# Nanobody mutants against the minor tail protein

Target, the minor tail protein: MDGRPLSAEPEQGTPATPASPRSFTIGQVLTLACARTDEQQSFCSYGDLLDVLGYMLGDVPAADDIPDAIEQCRPAVRQAYPELAAEIPPPLNAPDTAVLSWLSHQERQYGGELTLAPLQGSGE

Starting nanobody, numbered sequentially along the chain: QLQLVESGGGLVQAGGSMRLSCAASGSIIDYIMGWHRQAPGKQRELVAAIFGGITNYDDSVKGRFTISRDNTKNTVYLQMNSLKVEDTAVYYCARLPLFFGPGRYWGQGTQVTVSS

Modelled complex:
């Protein structure tokens, strides 16, 4: 029984529309808000990144389109959470322990999860 | 900038053992380190990774390969036992990204050839 992925499956088929607000981890939100897309920086797993991008865009982007997809979502994320626009992540060459410490600090400051809305739901 | 130099590769008969070493130019304690391999005509694939006391292995090598490190010597090791012809590849030491993406520092590689 030990070979399965560590990801829990907490959602039990709750019907959701694409416009329903959802919570995402601080790492998912920070990746959208401030990660360096030209350097493939991320603060969440690949699957988690596809989940938040697919949710906000209404479709999961192809791998080559991910940097553009992040940049497309970024203004809405920064509008929803203006404080994140000022966040400066550690440099790309920083030790992994420094990145993890920075993420833990962000979690304490902003909470472990933040709510996002899809881009089409904010088109007003 | 971290520099990585692999050594220990060579020719070995199937069923044999070999240990690869990766000497780093500076401290590795705060990084995820790993070994990749690239067989002829194939893409480079992750073989094993280590961070802190936690190790992970590709299914094809579990039980046969062991990754370890010596932080006082800034060295990562790959002990390879019960070698098979399909383990023939160039083996690369790398610093791995924390979540996903390309490796950040790579060695030049060391050839491992397993003969039947």
């Amino acid at each position: 029984m030990d070979g399965r992925p560590l990801s829990a499956e907490p959602e039990q088929g709750t019907p959701a529309t694409p416009a329903s607000p959802r919570s995402f981890t601080i790492g998912q939100v920070l990746t959208l808000a401030c990660a360096r897309t030209d350097e493939q920086q991320s603060f969440c797993s690949y699957g988690d990144l596809l989940d938040v991008l697919g949710y906000m865009l209404g479709d999961v982007p192809a791998a080559d389109d991910i940097p553009d997809a992040i940049e497309q979502c970024r203004p809405a994320v920064r509008q929803a959470y203006p404080e994140l626009a000022a966040e400066i992540p550690p440099p790309l060459n920083a030790p992994d322990t420094a990145v993890l410490s920075w993420l833990s600090h962000q979690e304490r400051q902003y909470g472990g999860e933040l709510t996002l809305a899809p881009l089409q739901g904010s088109g007003e | 900038q971290l520099q990585l130099v692999e050594s220990g590769g060579g020719l070995v008969q199937a069923g044999g053992s070999m240990r690869l070493s990766c000497a780093a130019s500076g401290s590795i304690i705060d990084y995820i380190m790993g070994w990749h391999r690239q067989a002829p005509g194939k893409q480079r694939e992750l073989v094993a990774a280590i961070f802190g006391g936690i190790t992970n292995y590709d299914d094809s090598v579990k039980g046969r390969f062991t990754i370890s490190r010596d932080n006082t010597k800034n060295t990562v090791y790959l002990q390879m036992n019960s070698l098979k012809v399909e383990d023939t590849a160039v083996y690369y030491c790398a610093r791995l990204p924390l979540f996903f993406g390309p490796g950040r520092y790579w060695g030049q590689g060391t050839q491992v050839t397993v003969s039947s």

All structures and binding outcomes here are computed, and however reasonable they look, none has been measured.

## The CDR3 and CDR1 loops

Q: What does F99→R do to the starting nanobody, the first parent?

A: Predicted affinity is far lower. In CDR3, F99 rests against target loop residues S42, F43 and C44 and helix residue L103, while the mutant has no reliable placement. Arginine probably brings charge to a site better suited to a nonpolar ring.

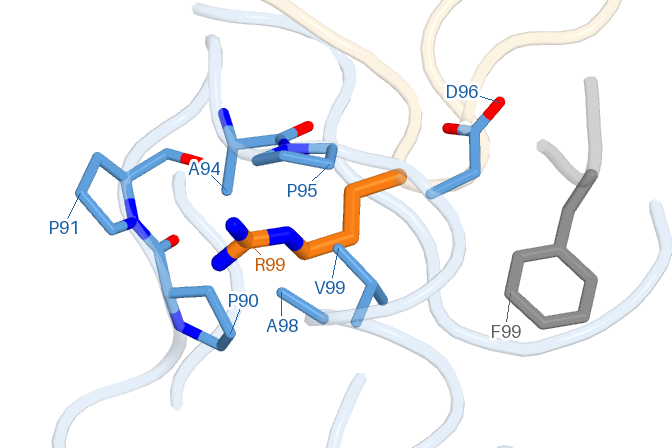
F99→R overlaid on the parent's pose near target P95, D96 and V99, with the old side chain gray, the new one orange and target residues blue. Only one of the repeated predictions is pictured each time, with dashes for its possible hydrogen bonds; the description keeps to bonds found in a majority of the models.

Q: How does D30→Y in CDR1 fare?

A: The mutant is far less likely to bind, by the model. Binder D30 lies against target P95 and hydrogen-bonds to T97 and, backbone to backbone, to D96. No dependable complex emerges with tyrosine, which may be too bulky for this close approach.

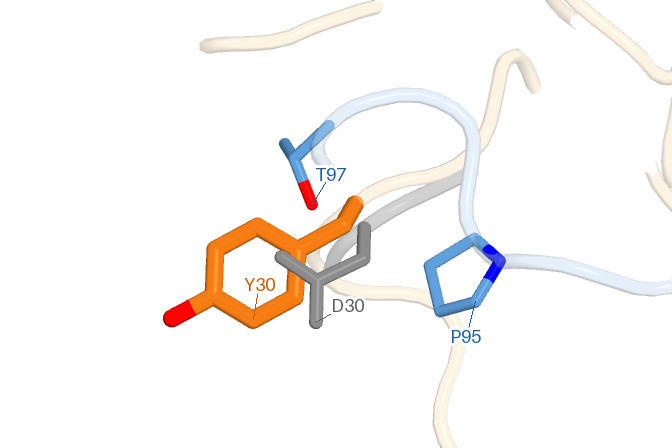
D30→Y overlaid on the parent's pose beside target P95 and T97.

Q: What comes of L98→F/G101→Y in CDR3?

A: Predicted affinity falls steeply. Binder L98 nestles against target D96, V99 and L100, and G101 grazes target Q40. The mutant's position is uncertain. Either new ring could crowd the interface, and losing glycine could restrict the loop's shape.

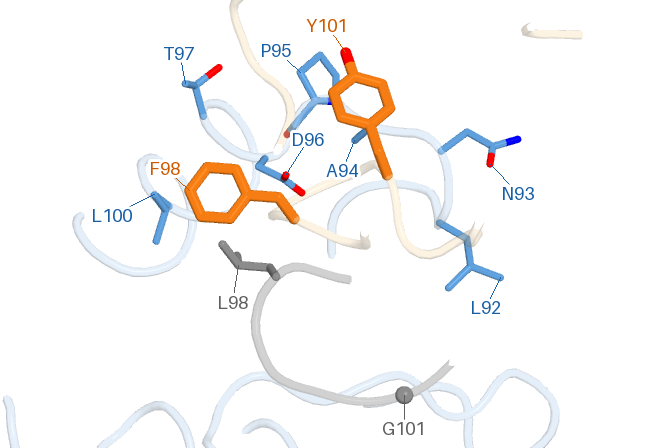
L98→F/G101→Y on the parent's pose, with target residues including D96, T97 and L100.

Q: And L96→H/R104→F, also in CDR3?

A: By the model, binding becomes much less likely. Binder L96 only brushes target D96, as R104 does target L92, yet the mutant cannot be placed reliably. Such light contacts do not explain so large a loss.

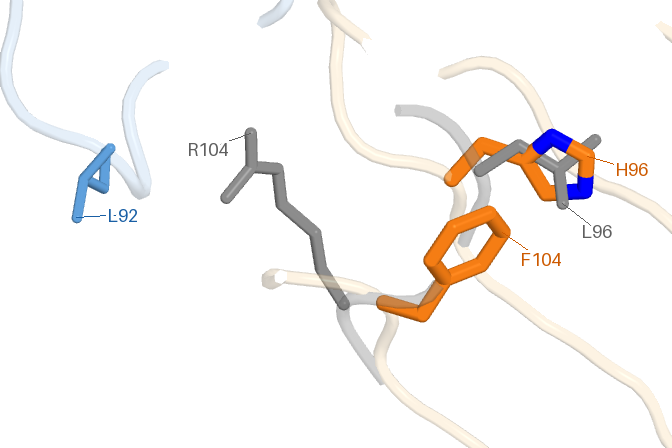
L96→H/R104→F on the parent's pose near target L92.

Q: How does L96→P/F100→M compare with the parent?

A: Its predicted affinity is lower. Binder F100 sits against target S42, S45, Y46 and L49, whereas L96 hardly reaches the target. The mutant's contacts are uncertain. Flexible methionine may cover that patch less well than a flat ring, or proline may distort CDR3.

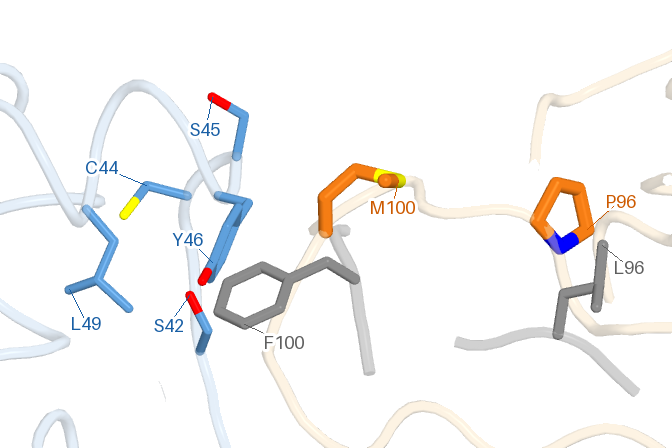
L96→P/F100→M with target S42, S45, Y46 and L49.

Q: What happens with Y31→L/R95→Y, one replacement in each loop?

A: The model makes this mutant far less likely to bind. In the parent, Y31 leans on target P95, while R95 hydrogen-bonds to the backbone of target A94 and forms a salt bridge with D96. The mutant has no clear binding position, and losing either the ring on proline or the charge pair could be responsible.

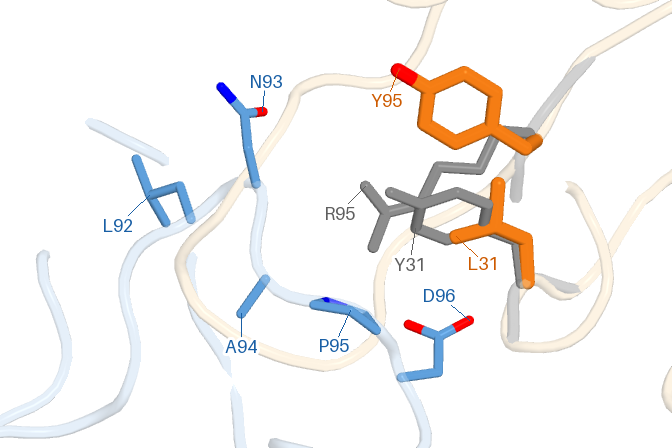
Y31→L/R95→Y on the parent's pose near target A94, P95 and D96.

Q: What about I32→T/P102→K, again spanning CDR1 and CDR3?

A: Predicted affinity is higher, and this mutant becomes the parent. Binder T32 keeps the backbone hydrogen bond to target D96 and adds another, as its hydroxyl allows and isoleucine's side chain cannot. K102 lies against target Q40 as proline did.

Elsewhere, binder R104 gains a salt bridge with target E39, while D30 loses its hydrogen bond to target T97 and R95 its salt bridge with target D96. The threonine bond is a plausible source of the gain, though this mutant alone cannot separate the replacements.

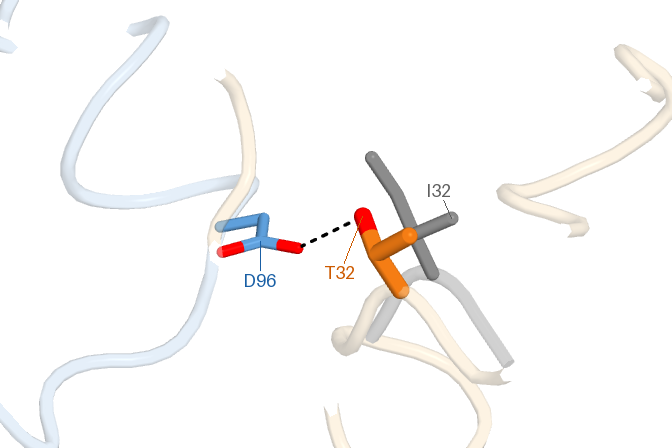
I32→T beside target D96.

## CDR2 and the flanks of CDR3

Q: What is the effect of F51→Y in CDR2?

A: Predicted affinity drops far below the new parent's. Binder F51 presses on the target helix at D96, T97 and L100, and the mutant yields no trustworthy complex. Tyrosine adds only a hydroxyl, which suggests that the ring's tip has no room or no partner for a polar group.

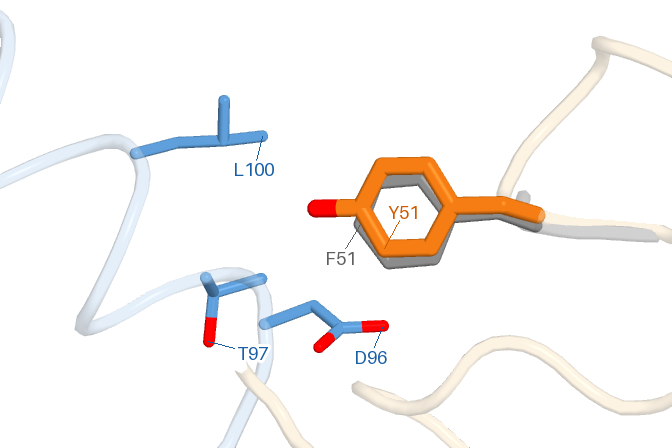
F51→Y on the parent's pose with target D96, T97 and L100.

Q: Where does L96→G in CDR3 leave the design?

A: It is about as likely to bind as before, by the model, and the parent stays. Glycine gives up leucine's faint contact with target D96, so that side chain appears to contribute little.

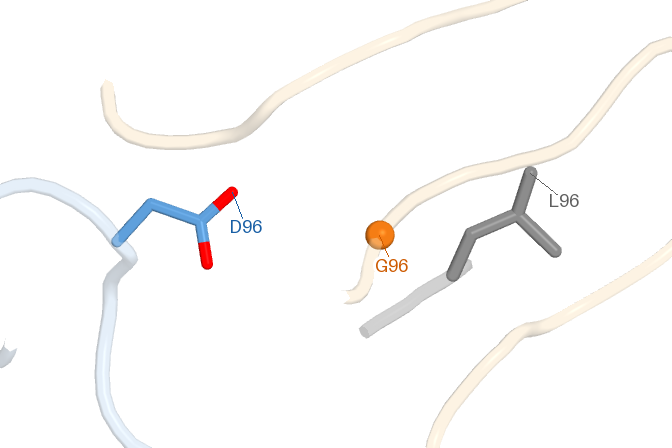
Binder L96→G near target D96.

Q: How does G52→D/K102→L turn out?

A: Binding is far less likely in the model. Binder G52, in CDR2, has no lasting target contact, and K102 rests on target Q40. The mutant's placement is unresolved. Aspartate might disturb the loop beside binder F51, or leucine might suit the polar target loop poorly, but the effects cannot be told apart.

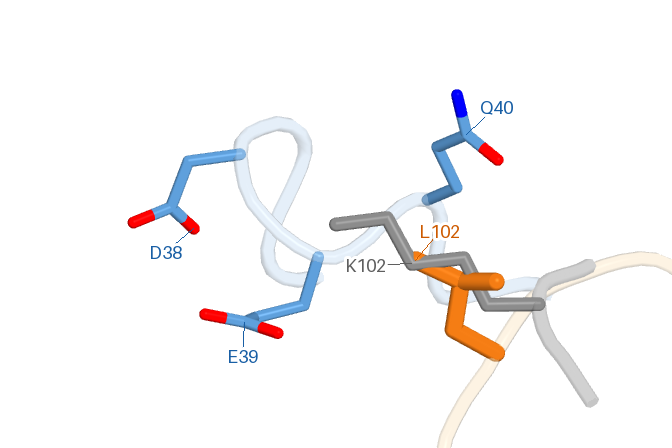
K102→L with target D38, E39 and Q40.

Q: What does L96→G/K102→P do?

A: Predicted affinity is essentially unchanged, so the parent is kept. Binder G96 again makes no steady contact, and proline meets target Q40 as lysine does. Since L96→G alone is neutral, lysine seems dispensable here, which points to T32 as the likelier source of the gain from I32→T/P102→K.

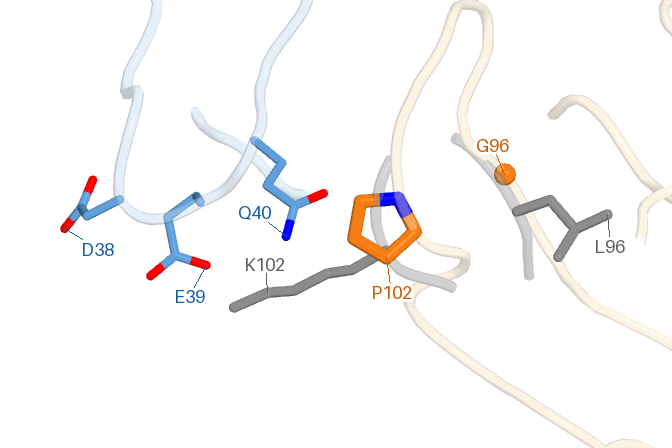
L96→G/K102→P with target D38, E39 and Q40.

Q: And L96→G/G103→A?

A: This mutant is more likely to bind, by the model, and both replacements pass into the parent. Neither new residue has a steady hold on the target, but hydrogen bonds appear elsewhere. The backbones of binder D30 and F100 pair with those of target T97 and C44, respectively, and binder R104 reaches the backbone of target E39.

Because L96→G alone makes no difference, G103→A probably supplies the gain, at least alongside G96. Alanine is less flexible than glycine and may steady a useful CDR3 shape.

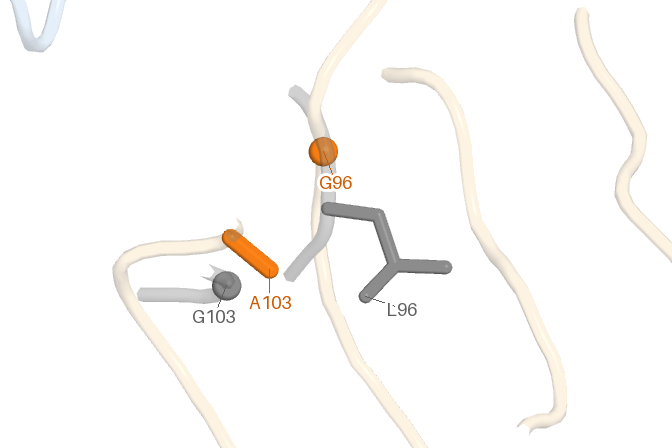
L96→G/G103→A, with no target residue near enough to draw.

Q: What follows from R104→Q?

A: Predicted affinity rises, and Q104 is carried forward. Binder R104 lies against target L92 and holds E39 through a salt bridge and a hydrogen bond to its backbone. The shorter, neutral glutamine only skims target L92, N93 and D96, and binder D30 loses its backbone bond to target T97. These contacts do not account for the improvement.

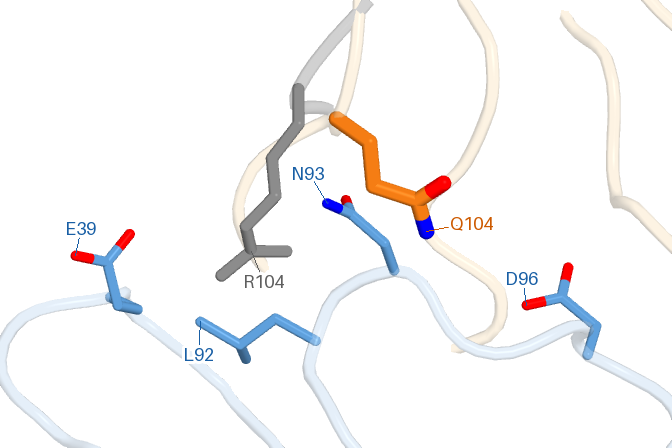
R104→Q with target E39, L92, N93 and D96.

## The aromatic residues of CDR1 and CDR3

Q: How does Y31→F/K102→S fare against this parent?

A: Its predicted affinity is much lower. By now binder Y31 hydrogen-bonds to the backbone of target N93 as well as covering P95, and K102 has a salt bridge with target E39 besides touching Q40. The mutant cannot be positioned with confidence. Phenylalanine lacks the hydroxyl and serine the charge, so either missing polar link may matter.

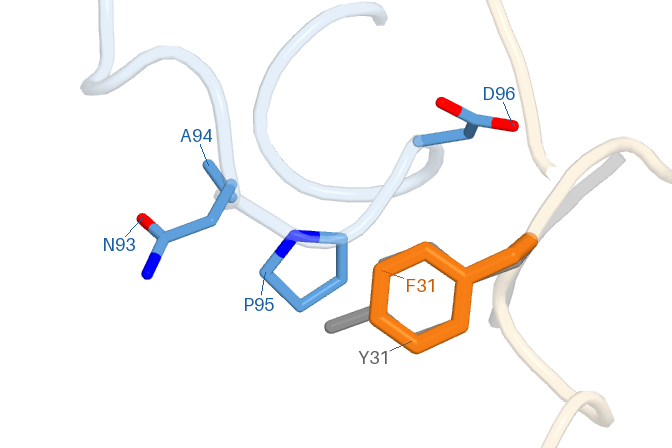
Y31→F with target N93, A94, P95 and D96.

Q: What is the result of L98→V/F99→M?

A: By the model, the mutant is much less likely to bind. Binder L98 covers target D96, V99 and L100, and F99 spans target S42, F43, C44 and L103. No convincing arrangement is found for the mutant. Both replacements remain nonpolar, which suggests that reach and shape matter at one or both positions.

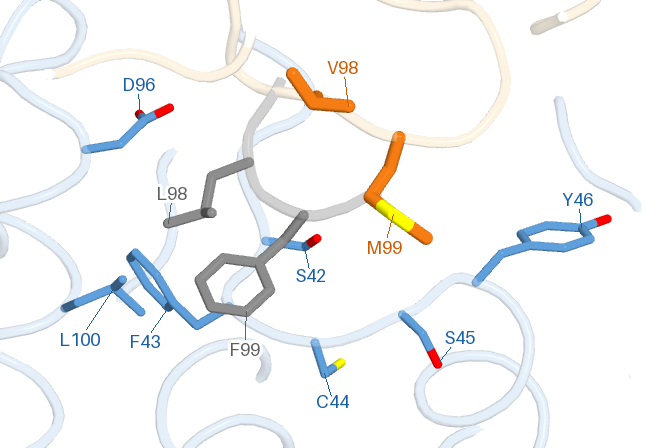
L98→V/F99→M on the parent's pose near target F43, C44, D96 and L100.

Q: What about L98→Y/F99→L at the same positions?

A: Predicted affinity is again far lower. The parent's fit against the target helix and loop gives way to an uncertain placement. The pair still offers a ring and a leucine, but tyrosine may be too large or polar at binder position 98, or leucine too small at 99.

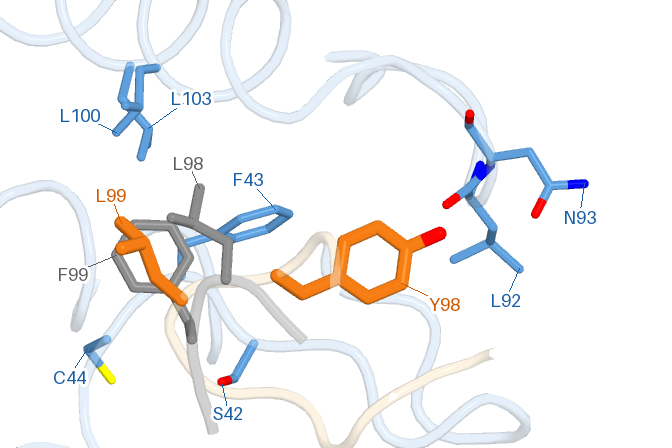
L98→Y/F99→L on the parent's pose near target F43, C44, L100 and L103.

Q: How does F99→T/Y105→S compare?

A: The model rates it far less likely to bind. Binder F99 bridges the target loop and helix, while Y105 just reaches target N93, and the mutant has no well-defined position. Small, polar threonine seems a poor substitute for F99, in keeping with the other mutants there, though Y105→S may share the cost.

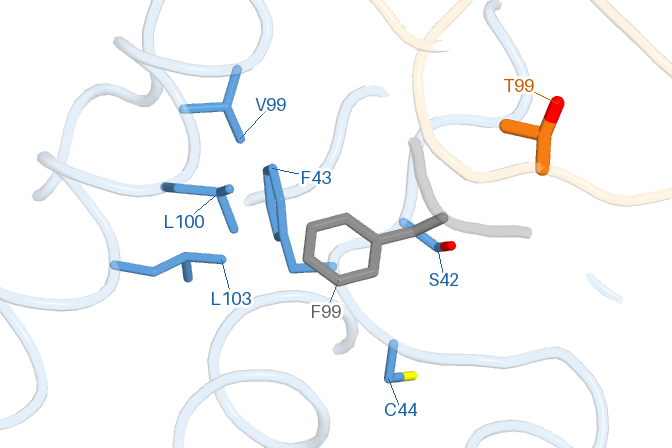
F99→T on the parent's pose with target S42, F43, C44 and L103.

## The whole interface

The best design carries I32→T/L96→G/P102→K/G103→A/R104→Q. Its interface is modelled with confidence, and its predicted affinity is far higher than that of the starting nanobody.

Its sequence is: QLQLVESGGGLVQAGGSMRLSCAASGSIIDYTMGWHRQAPGKQRELVAAIFGGITNYDDSVKGRFTISRDNTKNTVYLQMNSLKVEDTAVYYCARGPLFFGKAQYWGQGTQVTVSS

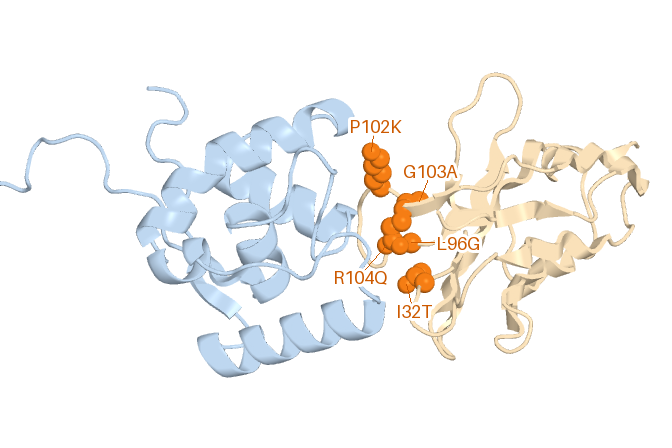
The final complex, with the target pale blue, the binder pale orange and side chains that differ from the start as orange spheres.

The predictions favor a binder with a closely fitted nonpolar core. F51 and L98 lie on the target helix around L100, F99 sits between target F43 and L103, and F100 covers target Y46, L49 and I66 while its backbone bonds to S42 and C44. Single replacements support phenylalanine at binder positions 51 and 99, whereas the case for L98 and F100 rests on paired ones.

Around that core, the predictions favor a CDR1 that grips the start of the same helix: compact D30 and aromatic Y31 against target P95, and a small hydroxyl-bearing residue, T32, bonded to target D96. In CDR3 they prefer alanine at 103 and glutamine at 104, and accept leucine or glycine at 96 and, where compared, lysine or proline at 102.

They disfavor arginine at binder position 99, tyrosine at 30 or 51, and reshaping the L98 and F99 pair, even with other nonpolar side chains. Salt bridges appear more expendable, since those of binder R95 and R104 both disappear in mutants with higher predicted affinity.